Substitutions in a nanobody designed against phosphoribosyl-AMP cyclohydrolase

Target, phosphoribosyl-AMP cyclohydrolase from Actinomycetota: MSDIEGVAPGEAVSVDVVAFGPDGLVPAVVVDEDDQVLMLAYMDAEALRRTLRDGRTWFYSRSRRTYWAKGETSGAVQEVRSVTTDCDGDALLVRVRQRGVGACHTGAWSCFMHPVLGQS

Starting nanobody (VHH, 120 residues): QVQLVESGGGMVQPGGSLRLSCAASGFTFSEYPMSWVRRAPGKGPEWVSYIAIFGGLTIYADSVKGRFTISRDNAKNTLYLQMNSLKPEDTALYYCARGDEKELYYADYWGQGTQVTVSS

The predicted pose of the binder on its target:
């Protein structure tokens, strides 16, 4: 019988580096393999655990107060390549391979399509 | 019953390569993240690498990053570790470890290990 029980990955997979906000959430910026920003959504510790477990993104819906796996029904899943924090640990950068037509419910590759300062 | 059987260890010169395999049975392999853990002579266990359920997210200890590659074949219930550019400090008993249901990064089951010896 091995005595390796309790051996854990180092800081690279530890949730202790993540500074969840007072509501228990952290924003997650999702980028594709070319570093194009696809979307922003929120994770609590459990959404992050599921993301790391699956290697596919899970988020917490503030409006529905439940968890959701991106693209589980549509096939537009986000296959995780890396998860990193910013310097303060209060935001996540999630690099993914985006499957399907895109990250946006509108069918677009990215959710960031509309200019704020007028029409483009 | 959960069973993890490592193989592929042996003696190799510095700079050489080995490929470890871990045959899993007694559980649904494709539902568990997996790790490699090693124990060098006279040392405690050291986490080496982690792979998520769907295989796209892989994480490595800094000491092996760039030299080792973890992979899995869910159809064959097999976990792999490709070890390149081996160094004497890689000498250890290598264990295949299943992630715990609640603490995904901690092992709840592991095999008997396969010995890797790197020496001139």
């Amino acid at each position: 019988m091995s005595d390796i029980e309790g051996v854990a990955p180092g800081e690279a997979v530890s949730v202790d580096v993540v500074a969840f906000g007072p509501d228990g959430l952290v924003p997650a910026v999702v980028v594709d393999e070319d570093d194009q920003v696809l979307m922003l959504a929120y994770m609590d510790a459990e959404a992050l655990r599921r993301t790391l477990r699956d290697g596919r993104t899970w988020f917490y819906s503030r409006s529905r107060r439940t968890y959701w796996a991106k693209g589980e029904t549509s096939g537009a899943v986000q296959e995780v390549r890396s998860v990193t924090t910013d310097c303060d640990g209060d935001a996540l950068l999630v690099r993914v391979r985006q499957r399907g037509v895109g990250a946006c419910h509108t069918g677009a590759w990215s959710c960031f399509m509309h200019p704020v300062l007028g029409q483009s | 019953q959960v069973q993890l059987v490592e193989s592929g260890g042996g003696m190799v010169q510095p700079g050489g390569s080995l490929r470890l395999s871990c045959a899993a049975s007694g559980f649904t392999f494709s539902e568990y993240p997996m790790s490699w853990v090693r124990r060098a002579p006279g040392k405690g266990p050291e986490w080496v690498s982690y792979i998520a359920i769907f295989g796209g997210l892989t994480i490595y200890a800094d000491s092996v990053k760039g030299r080792f590659t973890i992979s899995r074949d869910n159809a064959k219930n097999t976990l792999y570790l490709q070890m390149n550019s081996l160094k004497p400090e890689d000498t250890a008993l290598y264990y295949c470890a299943r992630g715990d249901e609640k603490e995904l990064y901690y092992a709840d089951y592991w095999g008997q290990g396969t010995q890797v010896t790197v020496s001139s």

The site has two main parts. The target's N-terminal segment, S2 to V13, lies mostly against the nanobody framework, while target R49 to R56, a helix end and its following loop, faces CDR2 together with target V80. CDR3 touches both parts. Numbering is sequential along each chain and follows no antibody scheme.

All structures and effects described here are computed, with none measured in the laboratory. Each mutant is made from, and compared with, the best design so far, called the incumbent.

L104I changes a CDR3 leucine that rests against target R49 and R53. According to the prediction, the mutant binds about as well as the starting design, which remains the incumbent. The isoleucine touches target L52 and R53, suggesting that either aliphatic shape can cover this part of the helix.

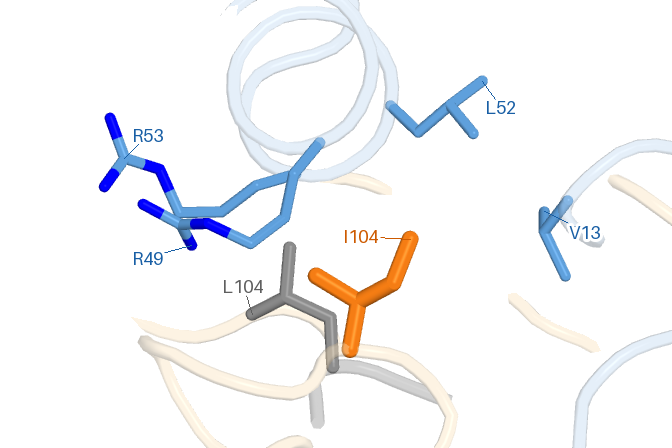
L104I, with the old side chain in gray, the new one in orange and target V13, R49, L52 and R53 in blue. Throughout, dashed lines are the polar contacts of just the one model drawn; only those that persist from model to model count as bonds in the text.

F54V replaces a CDR2 phenylalanine that contacts target D54 and R56 and shares a backbone hydrogen bond with that aspartate. The predicted effect on binding is detrimental, and the substitution is dropped. The mutant cannot be placed reliably on the target, but branching at the β-carbon may suit this loop position poorly.

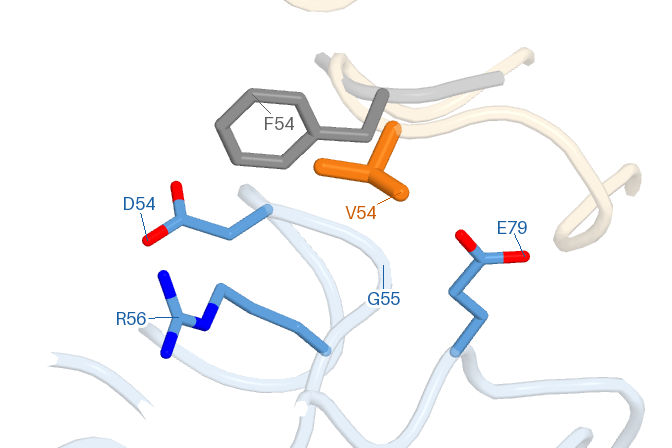
F54V with target D54, G55, R56 and E79.

F54G removes the same ring from target D54 and R56 and leaves no side chain. Against the incumbent, modelled binding is far weaker, so F54 stays. No dependable complex emerges. Glycine plausibly gives up the packing and also loosens the backbone that pairs with the target.

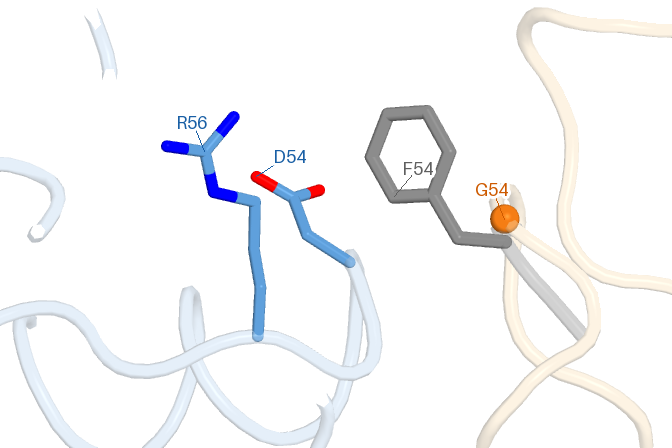
F54G with target D54 and R56.

F54N puts a small polar amide in place of the ring beside target D54 and R56. The resulting nanobody is predicted to bind about as tightly as the incumbent and is not adopted. The asparagine lies against target D54 and G55 and hydrogen-bonds to the backbone of both. These bonds may compensate for the ring in a way that valine and glycine cannot.

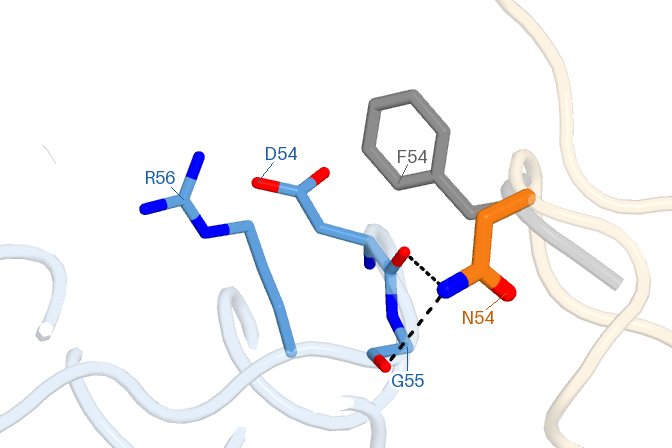
F54N with target D54, G55 and R56.

Y50I and Y105W are made together. Binder Y50 hydrogen-bonds to the backbone of target L52, and Y105, in CDR3, sits against target P9, V13 and L52. Given this pair, binding is expected to diminish, and neither is kept. The mutant's placement is uncertain. Isoleucine lacks the bonding hydroxyl and tryptophan may be too bulky, but their effects cannot be separated.

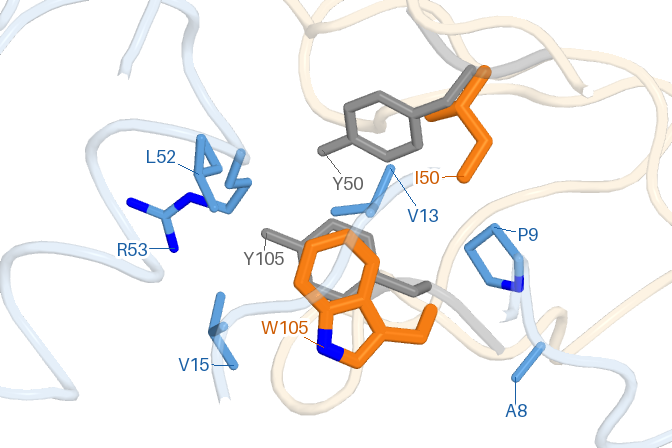
Y50I and Y105W with target A8, P9, V13, V15, L52 and R53.

F54Q with Y105A replaces two rings, one against target D54 and R56 and the other against target P9, V13 and L52. The prediction has this mutant binding worse than the incumbent, which stands. There is no trustworthy geometry to inspect. Alanine probably leaves the nonpolar patch uncovered, although the glutamine may also contribute.

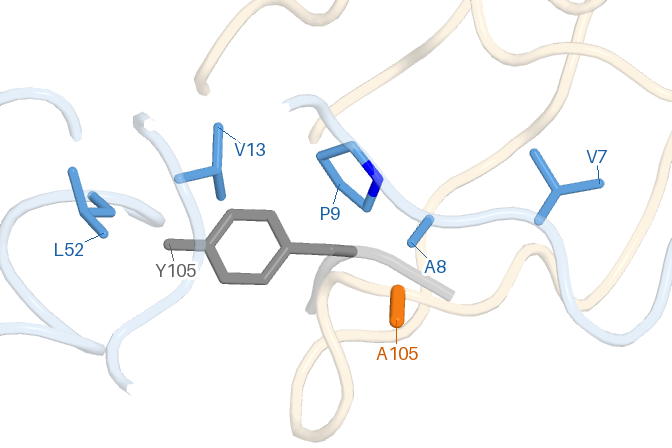
Y105A with target V7, A8, P9, V13 and L52.

L57D introduces a carboxylate where a CDR2 leucine nestles among target L52, G55 and V80. The computed effect is strongly detrimental, and L57 is retained. How the mutant would dock is unclear, but burying a charge against this largely nonpolar surface would likely cost hydration energy as well as the leucine's packing.

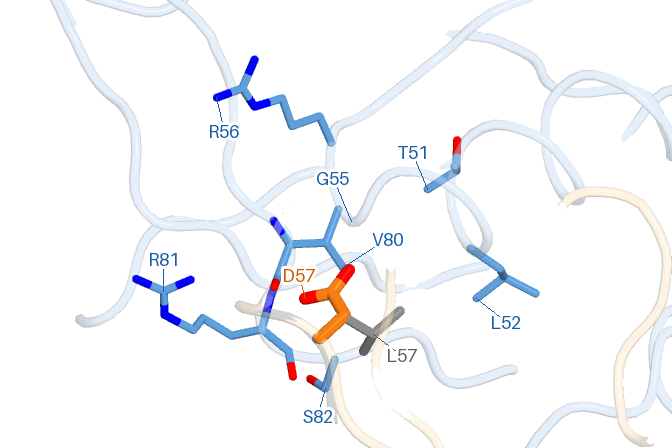
L57D, laid onto the earlier design's pose, with target residues including L52, G55, R56 and V80.

I53L alters a CDR2 residue that touches target R53 and pairs with it backbone to backbone. Relative to the incumbent, predicted binding is roughly equivalent, and I53 stays. Leucine preserves both interactions and adds a contact with target D54. The tolerance may reflect a hydrogen bond that uses only main-chain atoms.

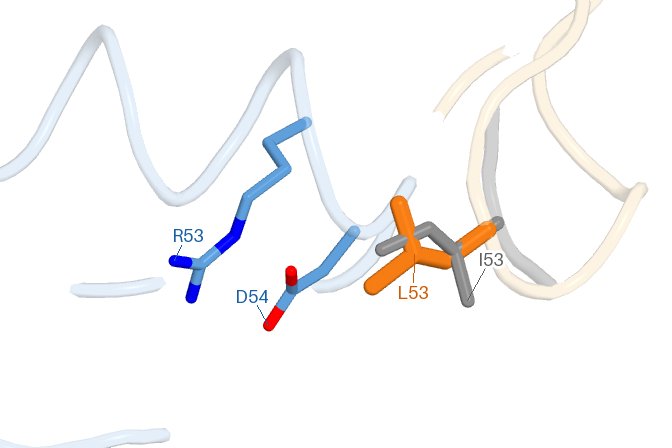
I53L with target R53 and D54.

Y105F takes the hydroxyl off the ring that meets target P9, V13 and L52. The result is modelled as a far tighter binder and becomes the incumbent. Phenylalanine keeps the same partners, and framework W47 gains a contact with target A12. The likely explanation is that this hydrophobic patch suits the ring but poorly accommodates a hydroxyl, which must shed water to enter.

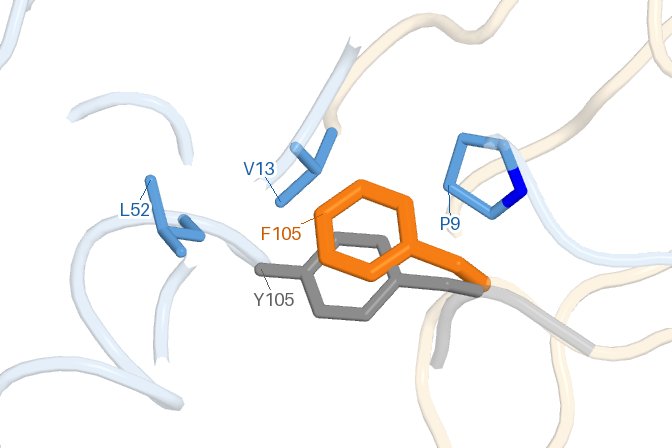
Y105F with target P9, V13 and L52.

I53H and F105W change the residue paired with target R53 and the ring now covering target P9, V13 and L52. With both, binding is expected to fall sharply, and the pair is discarded. Histidine keeps the backbone bond and both touches and hydrogen-bonds to target D54, while binder A107 gains a backbone bond with target E5. Tryptophan contacts target P9 and V13 but not L52. That loss may outweigh the added bonds, though neither substitution is tested alone.

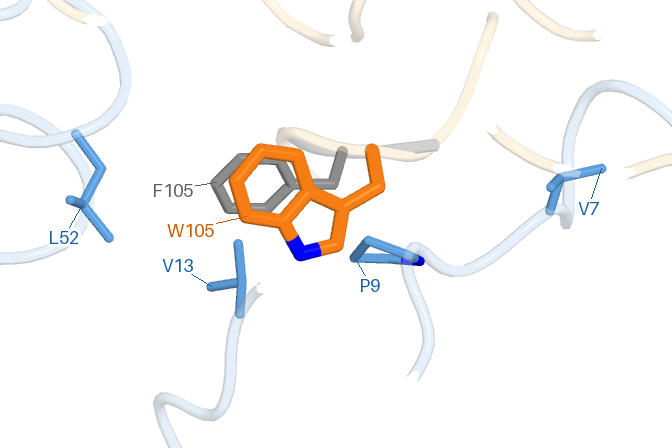
F105W with target V7, P9, V13 and L52.

A52L enlarges a CDR2 alanine that abuts target D54. By the prediction, this mutant binds far worse than the incumbent, so A52 remains. The complex is too uncertain to assign contacts. There may simply be no room for leucine where CDR2 approaches the target backbone.

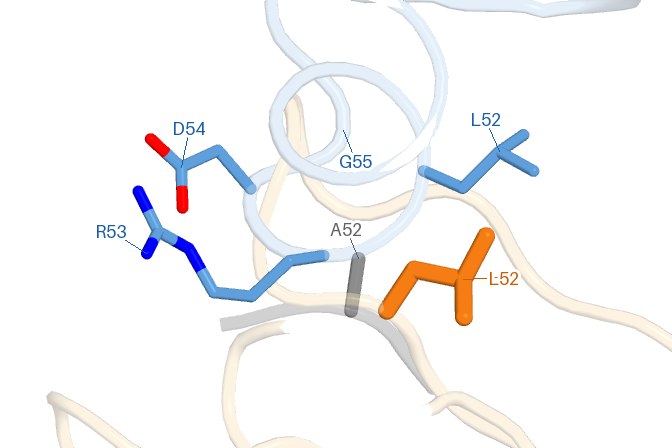
A52L, laid onto the earlier design's pose, with target L52, R53, D54 and G55.

L57V shortens the side chain that meets target L52, G55 and V80. The modelled effect is highly unfavorable, and the incumbent is unchanged. Valine still reaches target G55 and V80, but both it and binder F105 lose touch with target L52. Together with L57D, this suggests that the position needs leucine's reach as well as its hydrophobicity.

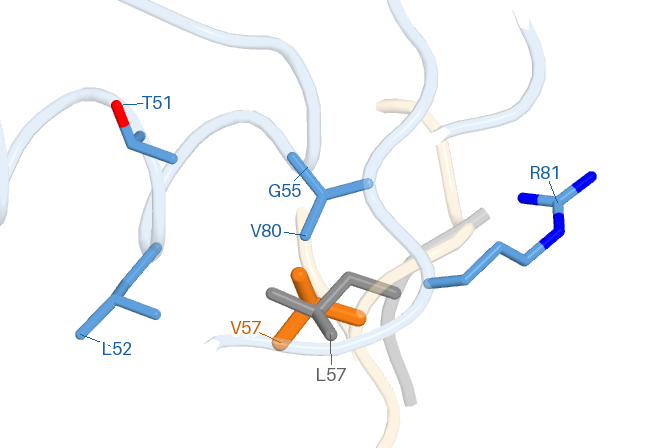
L57V with target T51, L52, G55, V80 and R81.

E101G strips the side chain from a CDR3 glutamate whose backbone hydrogen-bonds to target R49. Compared with the incumbent, computed binding is far weaker, and E101 is kept. The bond survives, yet binder P45 loses contact with target D3, and W47 with target A8 and A12. The local contact does not explain the result. A more flexible CDR3, or lost attraction to nearby target arginines, might.

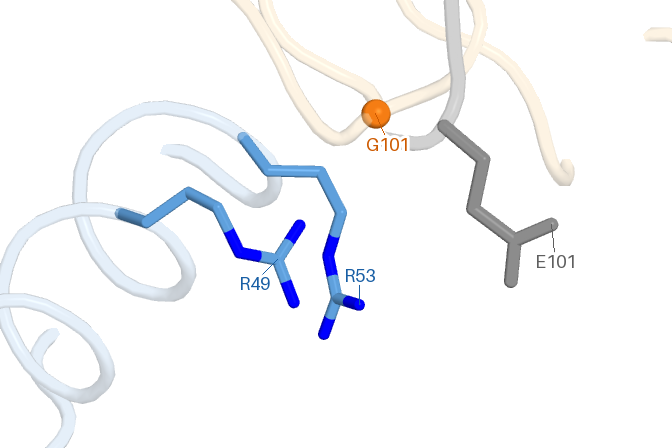
E101G with target R49 and R53.

I53L returns, now in the F105 background, at the residue that lies against target R53 and bonds to its backbone. This nanobody is predicted to bind about as tightly as the incumbent and does not replace it. Leucine again keeps those interactions and adds target D54, a contact that seems to be worth little alone.

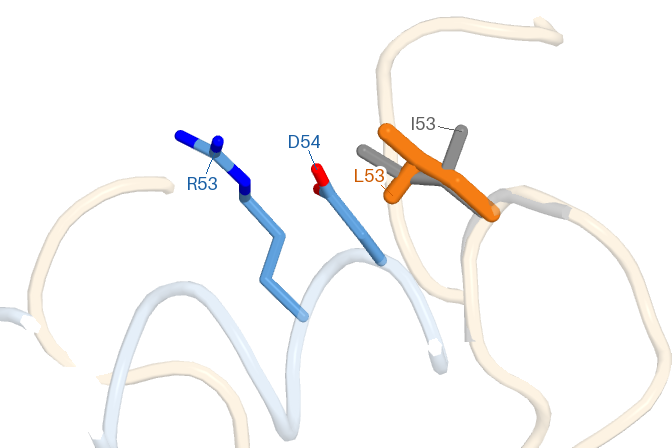
I53L with target R53 and D54.

G56T is combined with Y106N. Binder G56 hydrogen-bonds through its backbone to target R81, and Y106 lies along target G6, V7 and A8. Given these substitutions, binding is expected to improve, and both are carried forward. Threonine contacts target E79 in place of the R81 bond, while asparagine only grazes target E5 and V7. Binder I53 gains contact with target D54, P33 parts from target R53, and F54 loses its backbone bond to target D54. CDR2 may settle into a better fit, but neither substitution can be credited separately.

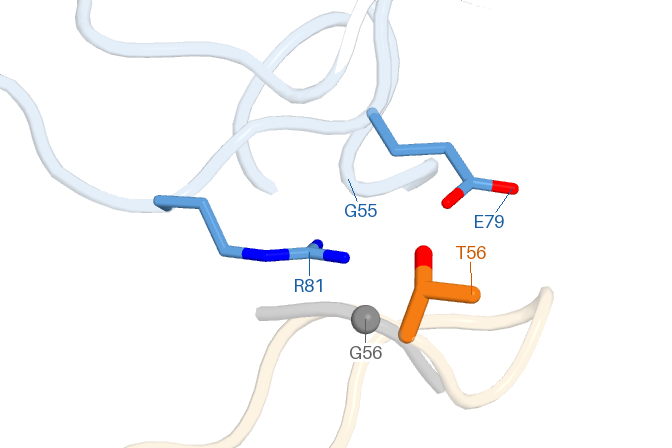
G56T with target G55, E79 and R81.

F105I and A107K replace the ring on target P9, V13 and L52 and an alanine that just brushes target I4 and E5. According to the prediction, the mutant binds worse than the incumbent, and it is set aside. Isoleucine keeps target P9 and V13 but misses L52, and lysine finds no lasting partner. Binder P33 regains target R53, while Y95 loses target M1. Incomplete coverage of the hydrophobic patch is a plausible cause, although the lysine cannot be excluded.

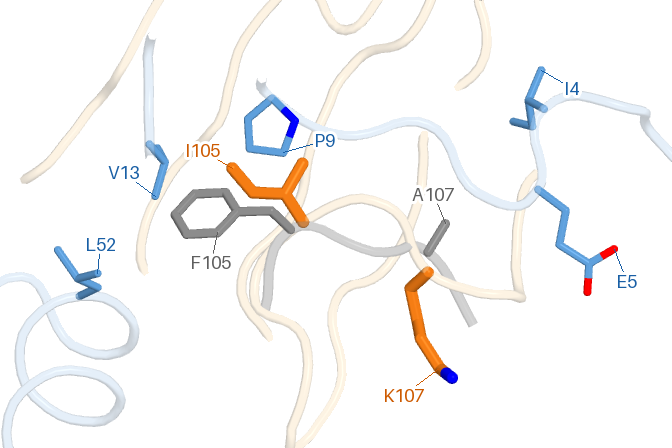
F105I and A107K with target I4, E5, P9, V13 and L52.

The best design overall carries G56T, Y105F and Y106N. Its interface is modelled with confidence, and it is predicted to bind far better than the starting nanobody.

Final sequence: QVQLVESGGGMVQPGGSLRLSCAASGFTFSEYPMSWVRRAPGKGPEWVSYIAIFGTLTIYADSVKGRFTISRDNAKNTLYLQMNSLKPEDTALYYCARGDEKELFNADYWGQGTQVTVSS

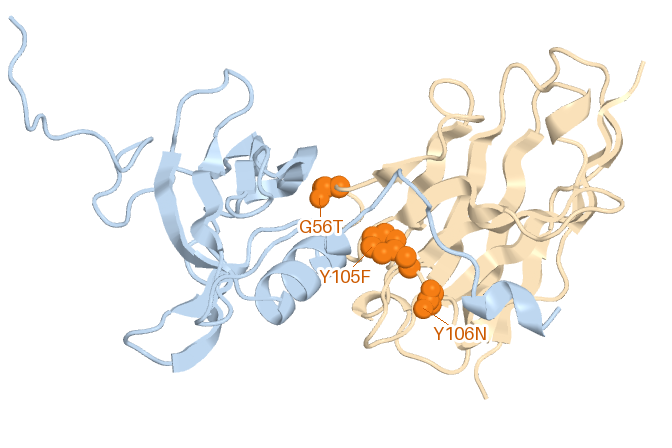
The final complex, with the target in pale blue, the nanobody in pale orange and its T56, F105 and N106 side chains as orange spheres.

The predictions favor a binder that covers the nonpolar surface around target L52 with closely fitted side chains: phenylalanine at 105, extending to target P9 and V13, and leucine at 57, extending to target G55 and V80. Every mutant seen to lose the contact between position 105 and target L52 fares worse. Around this core, binder Y50 and I53 hydrogen-bond to the target backbone, while the target's N-terminal segment rests on framework V37, P45, W47, Y95 and W110 and forms a salt bridge from its D3 to binder R39. Those framework positions are not varied here.

The predictions also favor a small residue at binder position 52, phenylalanine or asparagine at 54, glutamate over glycine at 101, and T56 with N106 as a pair. Leucine and isoleucine serve about equally at 53 and 104. They argue against a hydroxyl on the ring at 105, an acidic or shorter side chain at 57, bulk at 52, and valine or glycine at 54. Tryptophan, isoleucine and alanine at 105 also look unfavorable, though each appears only alongside a second substitution.